A binding site that mixes greasy and charged groups poses two chemical problems at once. Prolines and tyrosine rings need close-fitting cover, while the arginine, lysine and glutamate side chains among them need either a polar partner or continued access to water. Such a surface is found on our target, a ferric uptake regulator family protein from Micavibrio aeruginosavorus. All structures and binding effects described here come from computation, and none has been checked by experiment.

Target sequence: MTCSVSNKLENICAELGARLTDPRRDVFGVIAKADKPVGAYDVLRLMPDGTKPPTVYRALEFLESVHLIHRIESLNAYVLCCDGHGHEHSAQFAICQSCGDVQEMQIPALEKILKDSHFKGVGFKPLATSMEIRGVCMKCDDHNAPSV

The binder is a helical miniprotein of 66 residues.

Starting sequence: MSFEGLTPEEIEQLLELEELVEEYENTPREEYFERWEEIFDGMPRRLRERALAEMEIMFARMDRRR

Computed backbone of the complex, before any changes:
């Protein structure tokens, strides 16, 4: 597991001719070890003392651009890409409202629909999509009653 | 810093981030980050990369003044 995660970042950096900087390695490591989505502030808190916000955000933007992590917009947090599928532009996430767990899915039928010519009629070329689905995971099914 | 091609709102966002860099040493860390995120999340993606690069330069200058 740890070896596979480290190799992904190294391979991507080598392929792109990008420098594997300490911040990129450290930020990726924090997210890869987390059991739950990680916000940028939580990443900053785990970085070496003196790390400034831009350092963290630049690493996050790089890692997202190479599809090693995904930003979950509704949580303002990041998750590891499940296996480096090369999710260039499409991702579906199931978010448990009870425990906050996030699972990445691929729904081929939905992806095919989104690649259809629906956007040609409005003069738009989609580059990326993401879908966030709120629900309850199997582990929380016995705790499905909302506590509002 | 060049403001060419920026809207007044985008210029204001950049100036607010620059002011925030100056306040780094005098602002509690959690409060500082909250203010940073509020401004930064409101920026267009193309402006974010430029803002990050410029802020790193400003922080480097502050660190050298010690």
């Amino acid at each position: 597991m740890t070896c596979s995660v480290s190799n992904k970042l190294e391979n991507i950096c080598a392929e792109l001719g990008a420098r594997l900087t300490d911040p990129r390695r450290d930020v990726f490591g924090v997210i890869a070890k987390a059991d739950k989505p990680v916000g940028a502030y939580d990443v900053l808190r785990l970085m070496p003392d003196g790390t400034k916000p831009p350092t963290v955000y630049r690493a996050l933007e790089f890692l997202e651009s190479v599809h090693l992590i995904h930003r979950i917009e509704s949580l303002n947090a990041y998750v590891l890409c499940c296996d480096g599928h090369g999710h260039e532009h499409s991702a579906q996430f199931a978010i448990c409202q009870s425990c906050g767990d996030v699972q990445e899915m691929q729904i081929p039928a939905l992806e095919k629909i989104l690649k259809d010519s629906h956007f040609k009629g409005v003069g738009f070329k989609p580059l990326a999509t993401s879908m966030e689905i709120r629900g309850v995971c199997m582990k929380c099914d016995d705790h499905n009653a909302p506590s509002v | 810093m060049s403001f060419e091609g920026l809207t007044p709102e985008e210029i204001e966002q950049l100036l607010e981030l620059e002011e925030l860099v100056e306040e780094y040493e005098n602002t509690p860390r959690e409060e500082y980050f909250e203010r940073w995120e509020e401004i930064f999340d409101g920026m267009p993606r193309r402006l974010r990369e430029r803002a990050l690069a410029e802020m790193e330069i400003m922080f480097a200058r502050m660190d050298r003044r010690r």

The starting design has no reliably modelled position on the target. Each candidate adds a mutation to the parent sequence, meaning the best design so far, and is compared with that parent. Mutations always refer to the binder.

## Candidate 1: M55K

M55K, in the binder's third helix, lowers predicted affinity. A flexible, nonpolar methionine becomes a positively charged lysine. Neither version settles convincingly on the target, so no particular contact can be blamed, and the starting design remains the parent sequence.

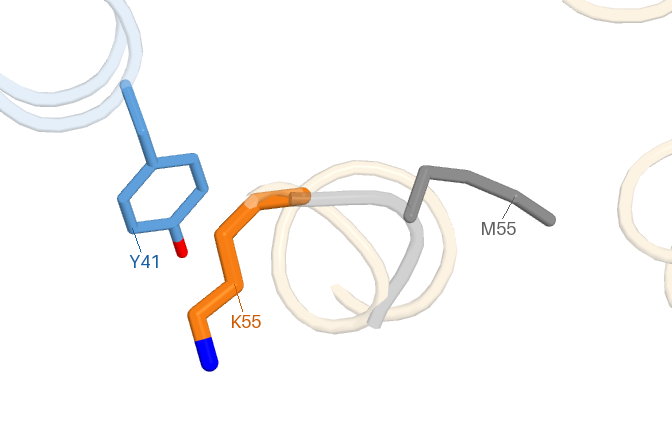
M55K near target Y41, with the old binder overlaid on the new pose, the old side chain in gray, the new one in orange and target residues in blue. Dashes in these pictures mark polar contacts in a single prediction; the description keeps to bonds found in a majority of the models.

## Candidate 2: E56D

With E56D, one position further along, the modelled interaction gets weaker. Aspartate keeps the negative charge of glutamate but holds it one carbon closer to the backbone. The binder's placement is uncertain both before and after, so we cannot tell whether that shorter reach is responsible.

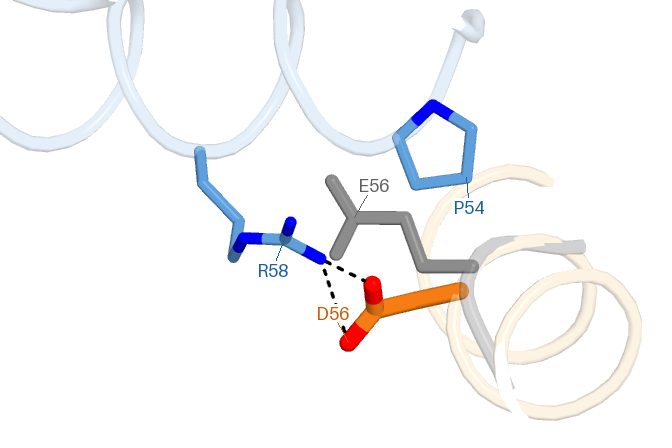
E56D with target P54 and R58, the old binder superimposed on the new pose.

## Candidate 3: F59R

Predicted affinity is lower for F59R. This third-helix mutation trades a flat hydrophobic ring for a long cationic side chain, which is generally costly to bury. Without a dependable model of either complex, we cannot say whether that cost applies here.

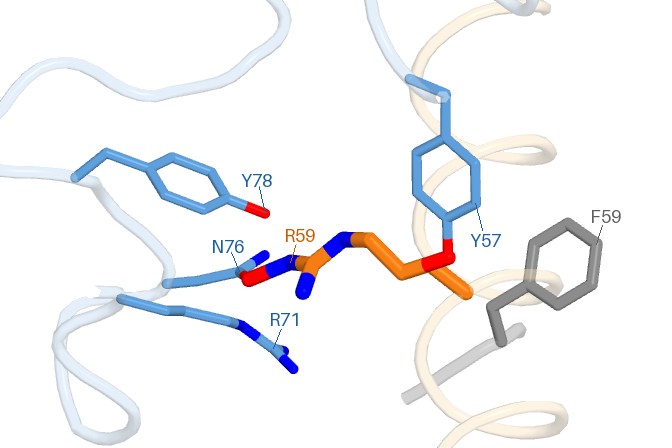
F59R with target Y57, R71, N76 and Y78, the old binder overlaid on the new pose.

## Candidate 4: L52R

L52R also weakens the modelled interaction. Leucine is a compact nonpolar residue, whereas arginine brings a charge to this part of the third helix and needs water or a partner. The binding geometry stays unresolved, and the mutation is dropped.

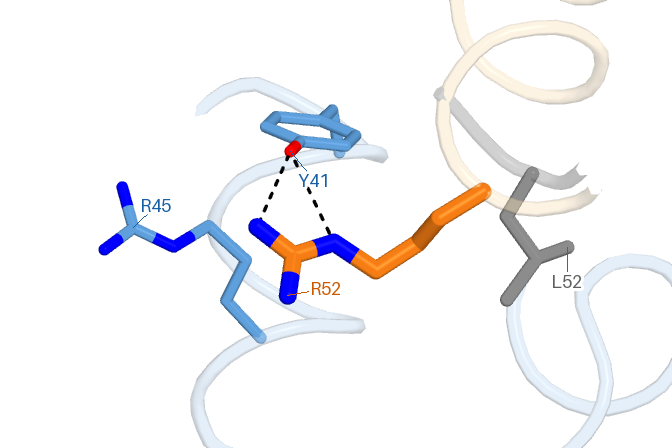
L52R near target Y41 and R45, with the old binder laid over the new pose.

## Candidate 5: F59M

Changing the third-helix phenylalanine by F59M gives lower predicted affinity. Methionine preserves the hydrophobic character but replaces a rigid ring with a flexible chain. Being nonpolar is apparently not enough, although there are no trustworthy contacts to test that reading against.

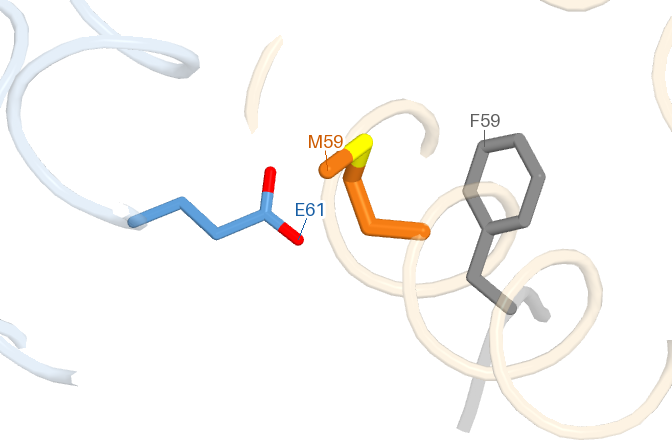
F59M near target E61, with the old binder superimposed on the new pose.

## Candidate 6: F59T

The modelled interaction gets weaker with F59T. Threonine is small, polar and branched next to the backbone, a shape that helices tend to disfavor. Either the fold or the interface could suffer, and the uncertain placement does not distinguish between them.

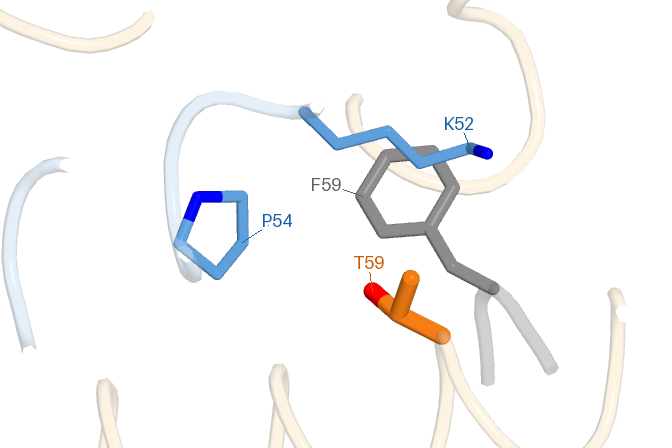
F59T shown with target K52 and P54.

## Candidate 7: F59L

F59L leaves predicted affinity below that of the parent sequence. Leucine is hydrophobic and well suited to a helix, but offers less surface than phenylalanine. Taken with the arginine, methionine and threonine results, this suggests that the ring has some value, though none of these complexes is reliably modelled.

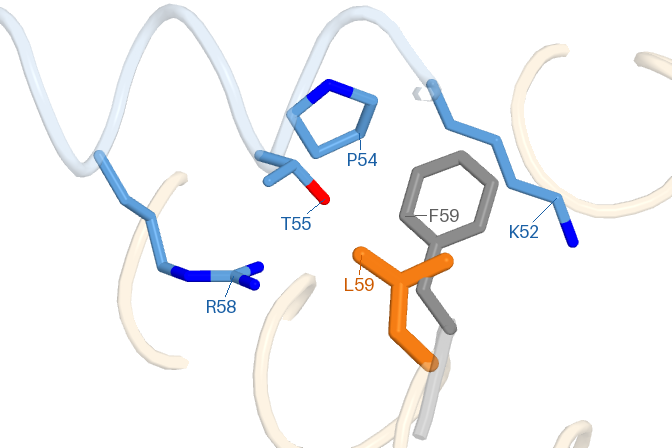
F59L with target K52, P54, T55 and R58, the old binder overlaid on the new pose.

## Candidate 8: E30I

In the binder's second helix, E30I reduces predicted affinity. It removes a negative charge and adds a branched hydrocarbon. Extra hydrophobic surface generally pays only when it meets a complementary patch, and no convincing arrangement on the target emerges here.

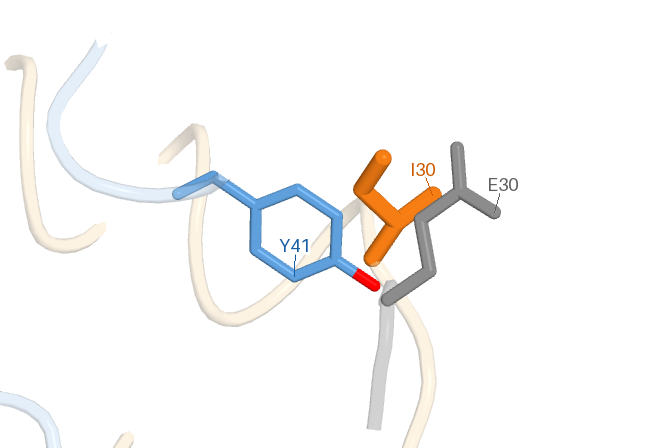
E30I shown with target Y41.

## Candidate 9: D63K

D63K makes the modelled interaction weaker. It reverses a charge near the end of the third helix, which could turn an attraction into a repulsion. That remains a guess, because the binder's position is doubtful with either residue.

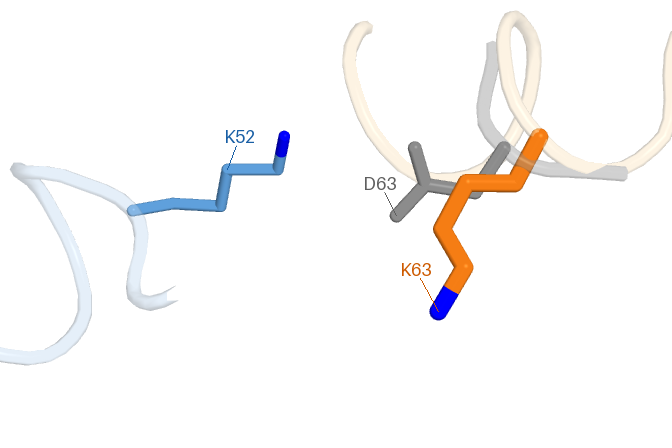
D63K shown with target K52.

## Candidate 10: R29T

Predicted affinity falls with R29T. A long, positive side chain at the start of the second helix becomes short and neutral. Again there are no dependable contacts to explain the result, and the parent sequence is still the starting design.

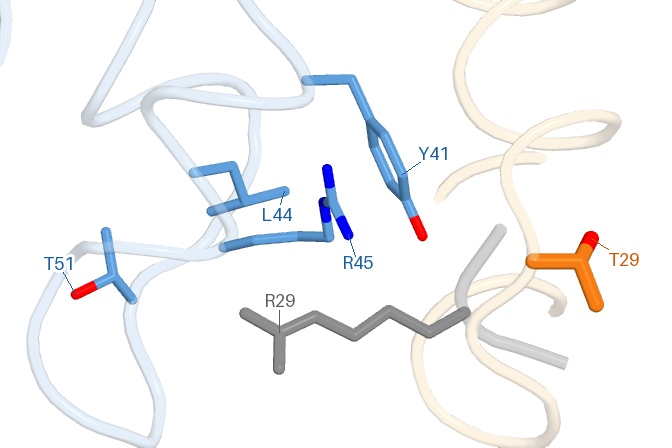
R29T with target Y41, L44, R45 and T51.

## Candidate 11: D41Y

D41Y raises predicted affinity greatly. With aspartate at this second-helix position, the binder has no well-defined place on the target. With tyrosine it does: the new side chain lies against target Y57 and R71 and forms a hydrogen bond with target Y78.

Tyrosine suits this mixed environment because its ring can cover aromatic and arginine surfaces while its hydroxyl takes a polar partner. The combination plausibly anchors the whole binder. This candidate becomes the parent sequence.

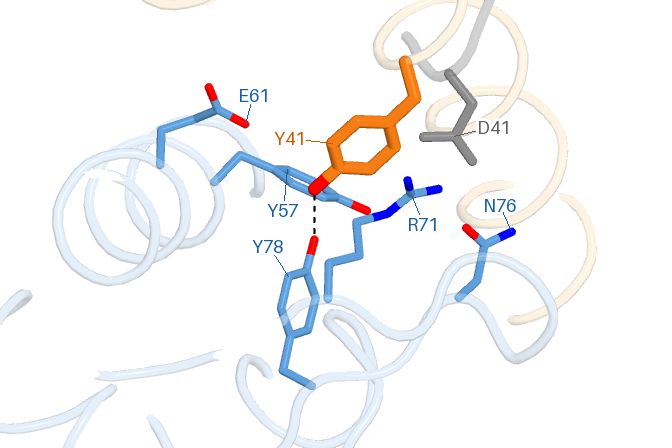
D41Y among target Y57, E61, R71, N76 and Y78.

## Candidate 12: L52V

For L52V, predicted affinity is lower. The parent's leucine, in the third helix, rests against target P54, Y57 and R58. The shorter valine still reaches P54 and R58 but loses Y57. Elsewhere, the salt bridge from binder E49 to target R58 disappears, while binder R48 gains contact with target E61.

Since arginine also fared worse here, the position seems to prefer a nonpolar side chain with leucine's reach. Leucine stays.

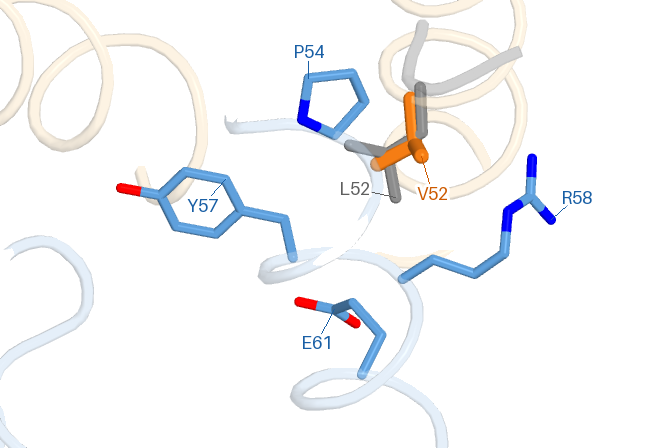
L52V with target P54, Y57, R58 and E61.

## Candidate 13: E37D

The modelled interaction gets stronger with E37D. The second-helix glutamate touches target Y57 and hydrogen-bonds to it. Aspartate preserves both interactions and also meets target N76, while binder W36 comes into contact with target P53 and P54.

The charge is unchanged, so the gain probably comes from geometry: a shorter acid may let the helix sit more snugly against the target. E37D joins D41Y in the parent sequence.

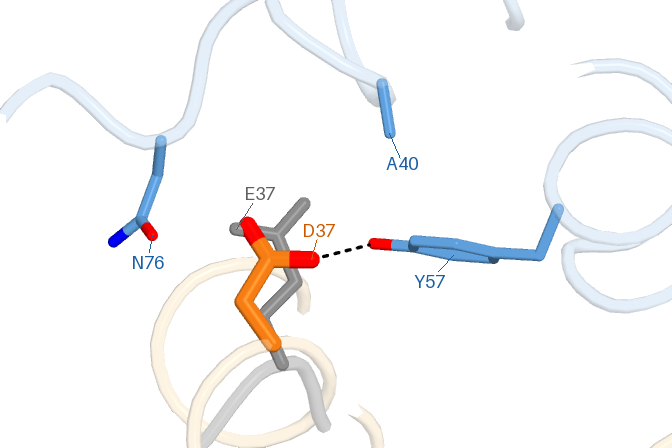
E37D with target A40, Y57 and N76.

## Candidate 14: Y41S

Predicted affinity drops sharply with Y41S. The binder's tyrosine contacts target Y57 and R71 and hydrogen-bonds to Y78, whereas serine keeps no lasting contact at all. The losses spread: binder Y24 leaves target P53, binder D37 leaves target N76, and binder F40 leaves target E61.

Serine has a hydroxyl too, but presumably cannot deliver it far enough and has no ring to fill the space. The parent keeps its tyrosine.

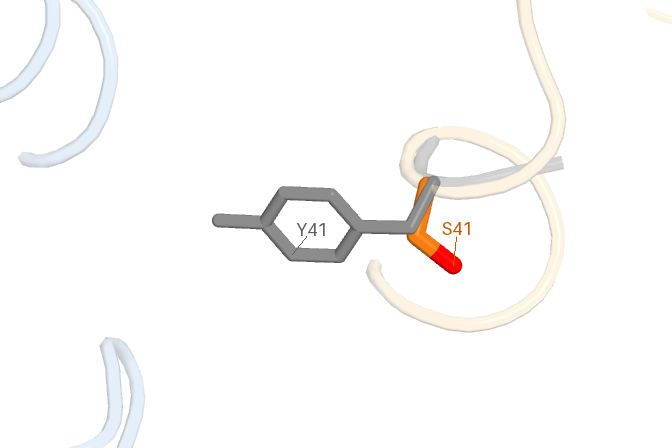
Y41S with the old binder overlaid on the new pose and no target residue close enough to be drawn.

## Candidate 15: Y41V

Y41V makes the modelled interaction much weaker. Valine still touches target R71 but gives up the contact with Y57 and the hydrogen bond to Y78. Binder D37 gains a hydrogen bond to target N76, and binder R45 a salt bridge to target E64, yet these do not compensate.

Aspartate, serine and valine all fall well short at this position, suggesting that tyrosine's combination of reach, ring and polar tip is what counts. The mutation is discarded.

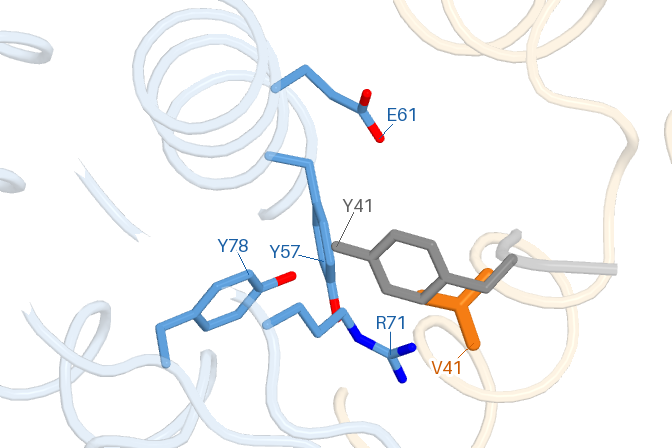
Y41V with target Y57, E61, R71 and Y78.

## Candidate 16: F59Y

With F59Y, predicted affinity is far lower. In the parent sequence, binder F59 lies against target K52, P53 and P54, and tyrosine touches the same residues. The differences appear elsewhere: binder Y24 loses target K52, and binder W36 loses target P53 and P54.

The added hydroxyl may be poorly accommodated beside the prolines, or may nudge the binder out of position. The ring's own contacts do not explain so large an effect, and phenylalanine is retained.

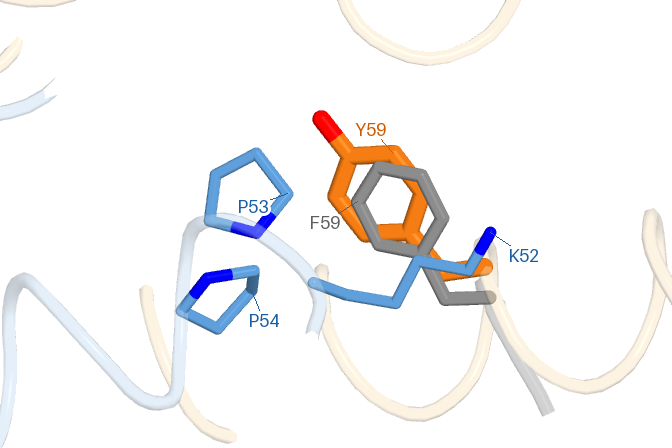
F59Y with target K52, P53 and P54.

## Candidate 17: F59W

The modelled interaction is also much weaker for F59W. Tryptophan keeps phenylalanine's contacts with target K52, P53 and P54, but again binder Y24 parts from K52 and binder W36 from the prolines.

Larger rings now join the non-aromatic replacements in faring worse. A reasonable inference is that this position needs the particular size and wholly nonpolar ring of phenylalanine, so the parent is unchanged.

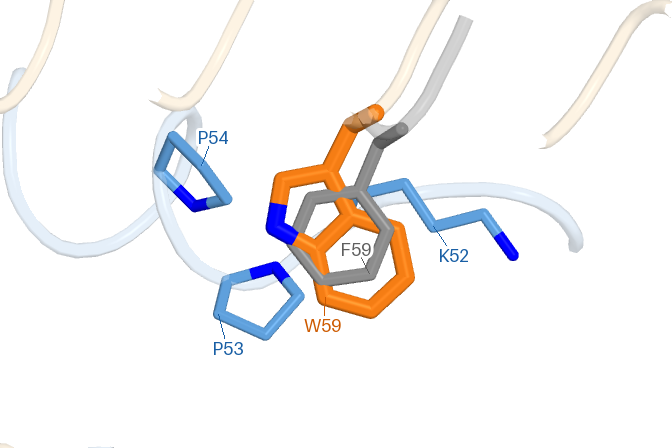
F59W with target K52, P53 and P54.

## Candidate 18: Y32F

Y32F gives higher predicted affinity. The second-helix tyrosine only grazes target P53, whereas phenylalanine sits properly against it. Removing the hydroxyl probably lets the ring approach the proline without burying a polar group.

Binder Y24 loses target K52 and binder W36 loses target P53, as they do with F59Y and F59W, so those losses alone need not be harmful. Y32F is carried into the parent sequence.

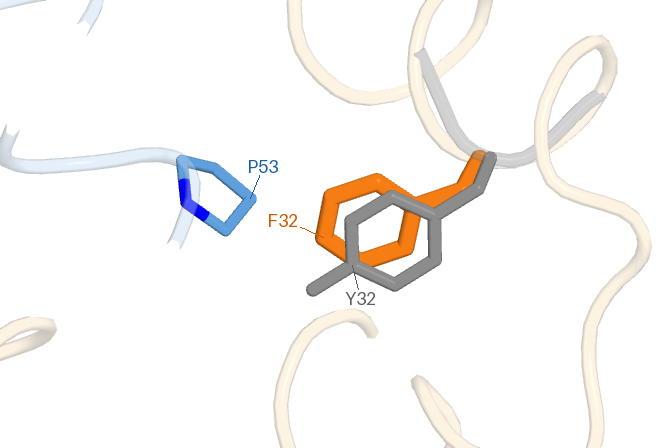
Y32F shown with target P53.

## Candidate 19: T27I

T27I leaves predicted affinity essentially unchanged. The position lies in the loop before the binder's second helix, and neither threonine nor isoleucine makes a persistent contact with the target. The added hydrophobic surface appears to have nothing to cover, and the parent keeps threonine.

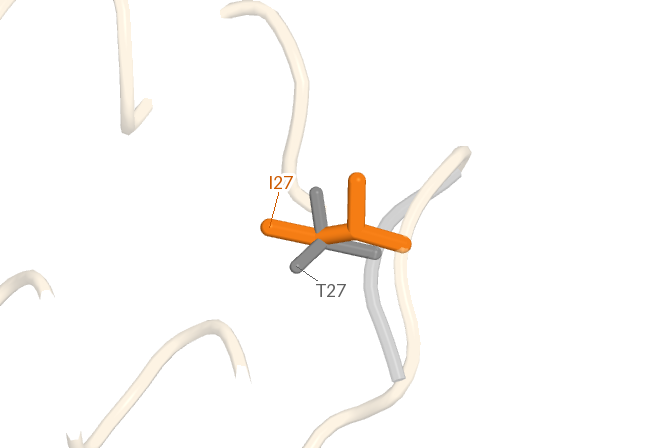
T27I, with no target residue near enough to be drawn.

## The resulting design and its site

The best design overall carries Y32F+E37D+D41Y. Its predicted affinity is far higher than that of the starting design, and its interface is modelled with confidence.

Final sequence: MSFEGLTPEEIEQLLELEELVEEYENTPREEFFERWDEIFYGMPRRLRERALAEMEIMFARMDRRR

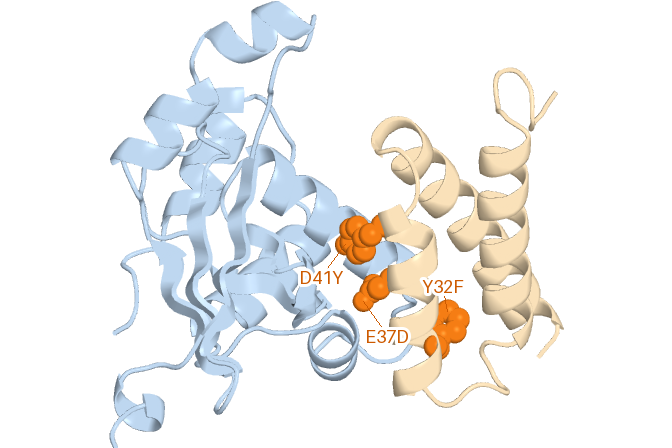
The whole final complex, with the target in pale blue, the binder in pale orange and side chains that differ from the start as orange spheres.

The predictions favor a binder that surrounds target Y57 and covers target P53 and P54. Tyrosine at binder position 41 brings the largest gain, contacting target Y57 and R71 and hydrogen-bonding to Y78. A short acid at binder position 37 supplies a hydrogen bond to target Y57. The prolines are best served by phenylalanine at binder positions 32 and 59, with leucine at position 52 spanning target P54, Y57 and R58.

Other positions contribute in the model without having been varied. Binder F33 covers target A40, Y41, L44, P53 and Y57, and binder Y24, W36 and F40 extend the aromatic surface. Around this core, salt bridges join binder R48 to target E61, binder E49 and E56 to target R58, and binder D63 to target K52. The earlier results for E56D and D63K fit with preserving those acids, though they come from uncertain poses.

The predictions argue against small residues at binder position 41, a shorter or charged one at 52, and any of the tested replacements for F59, and they show no benefit from isoleucine at loop position 27. What they favor is closely fitted nonpolar rings over the prolines, a tyrosine where a ring and a hydrogen bond can both be used, and complementary charges around the edge.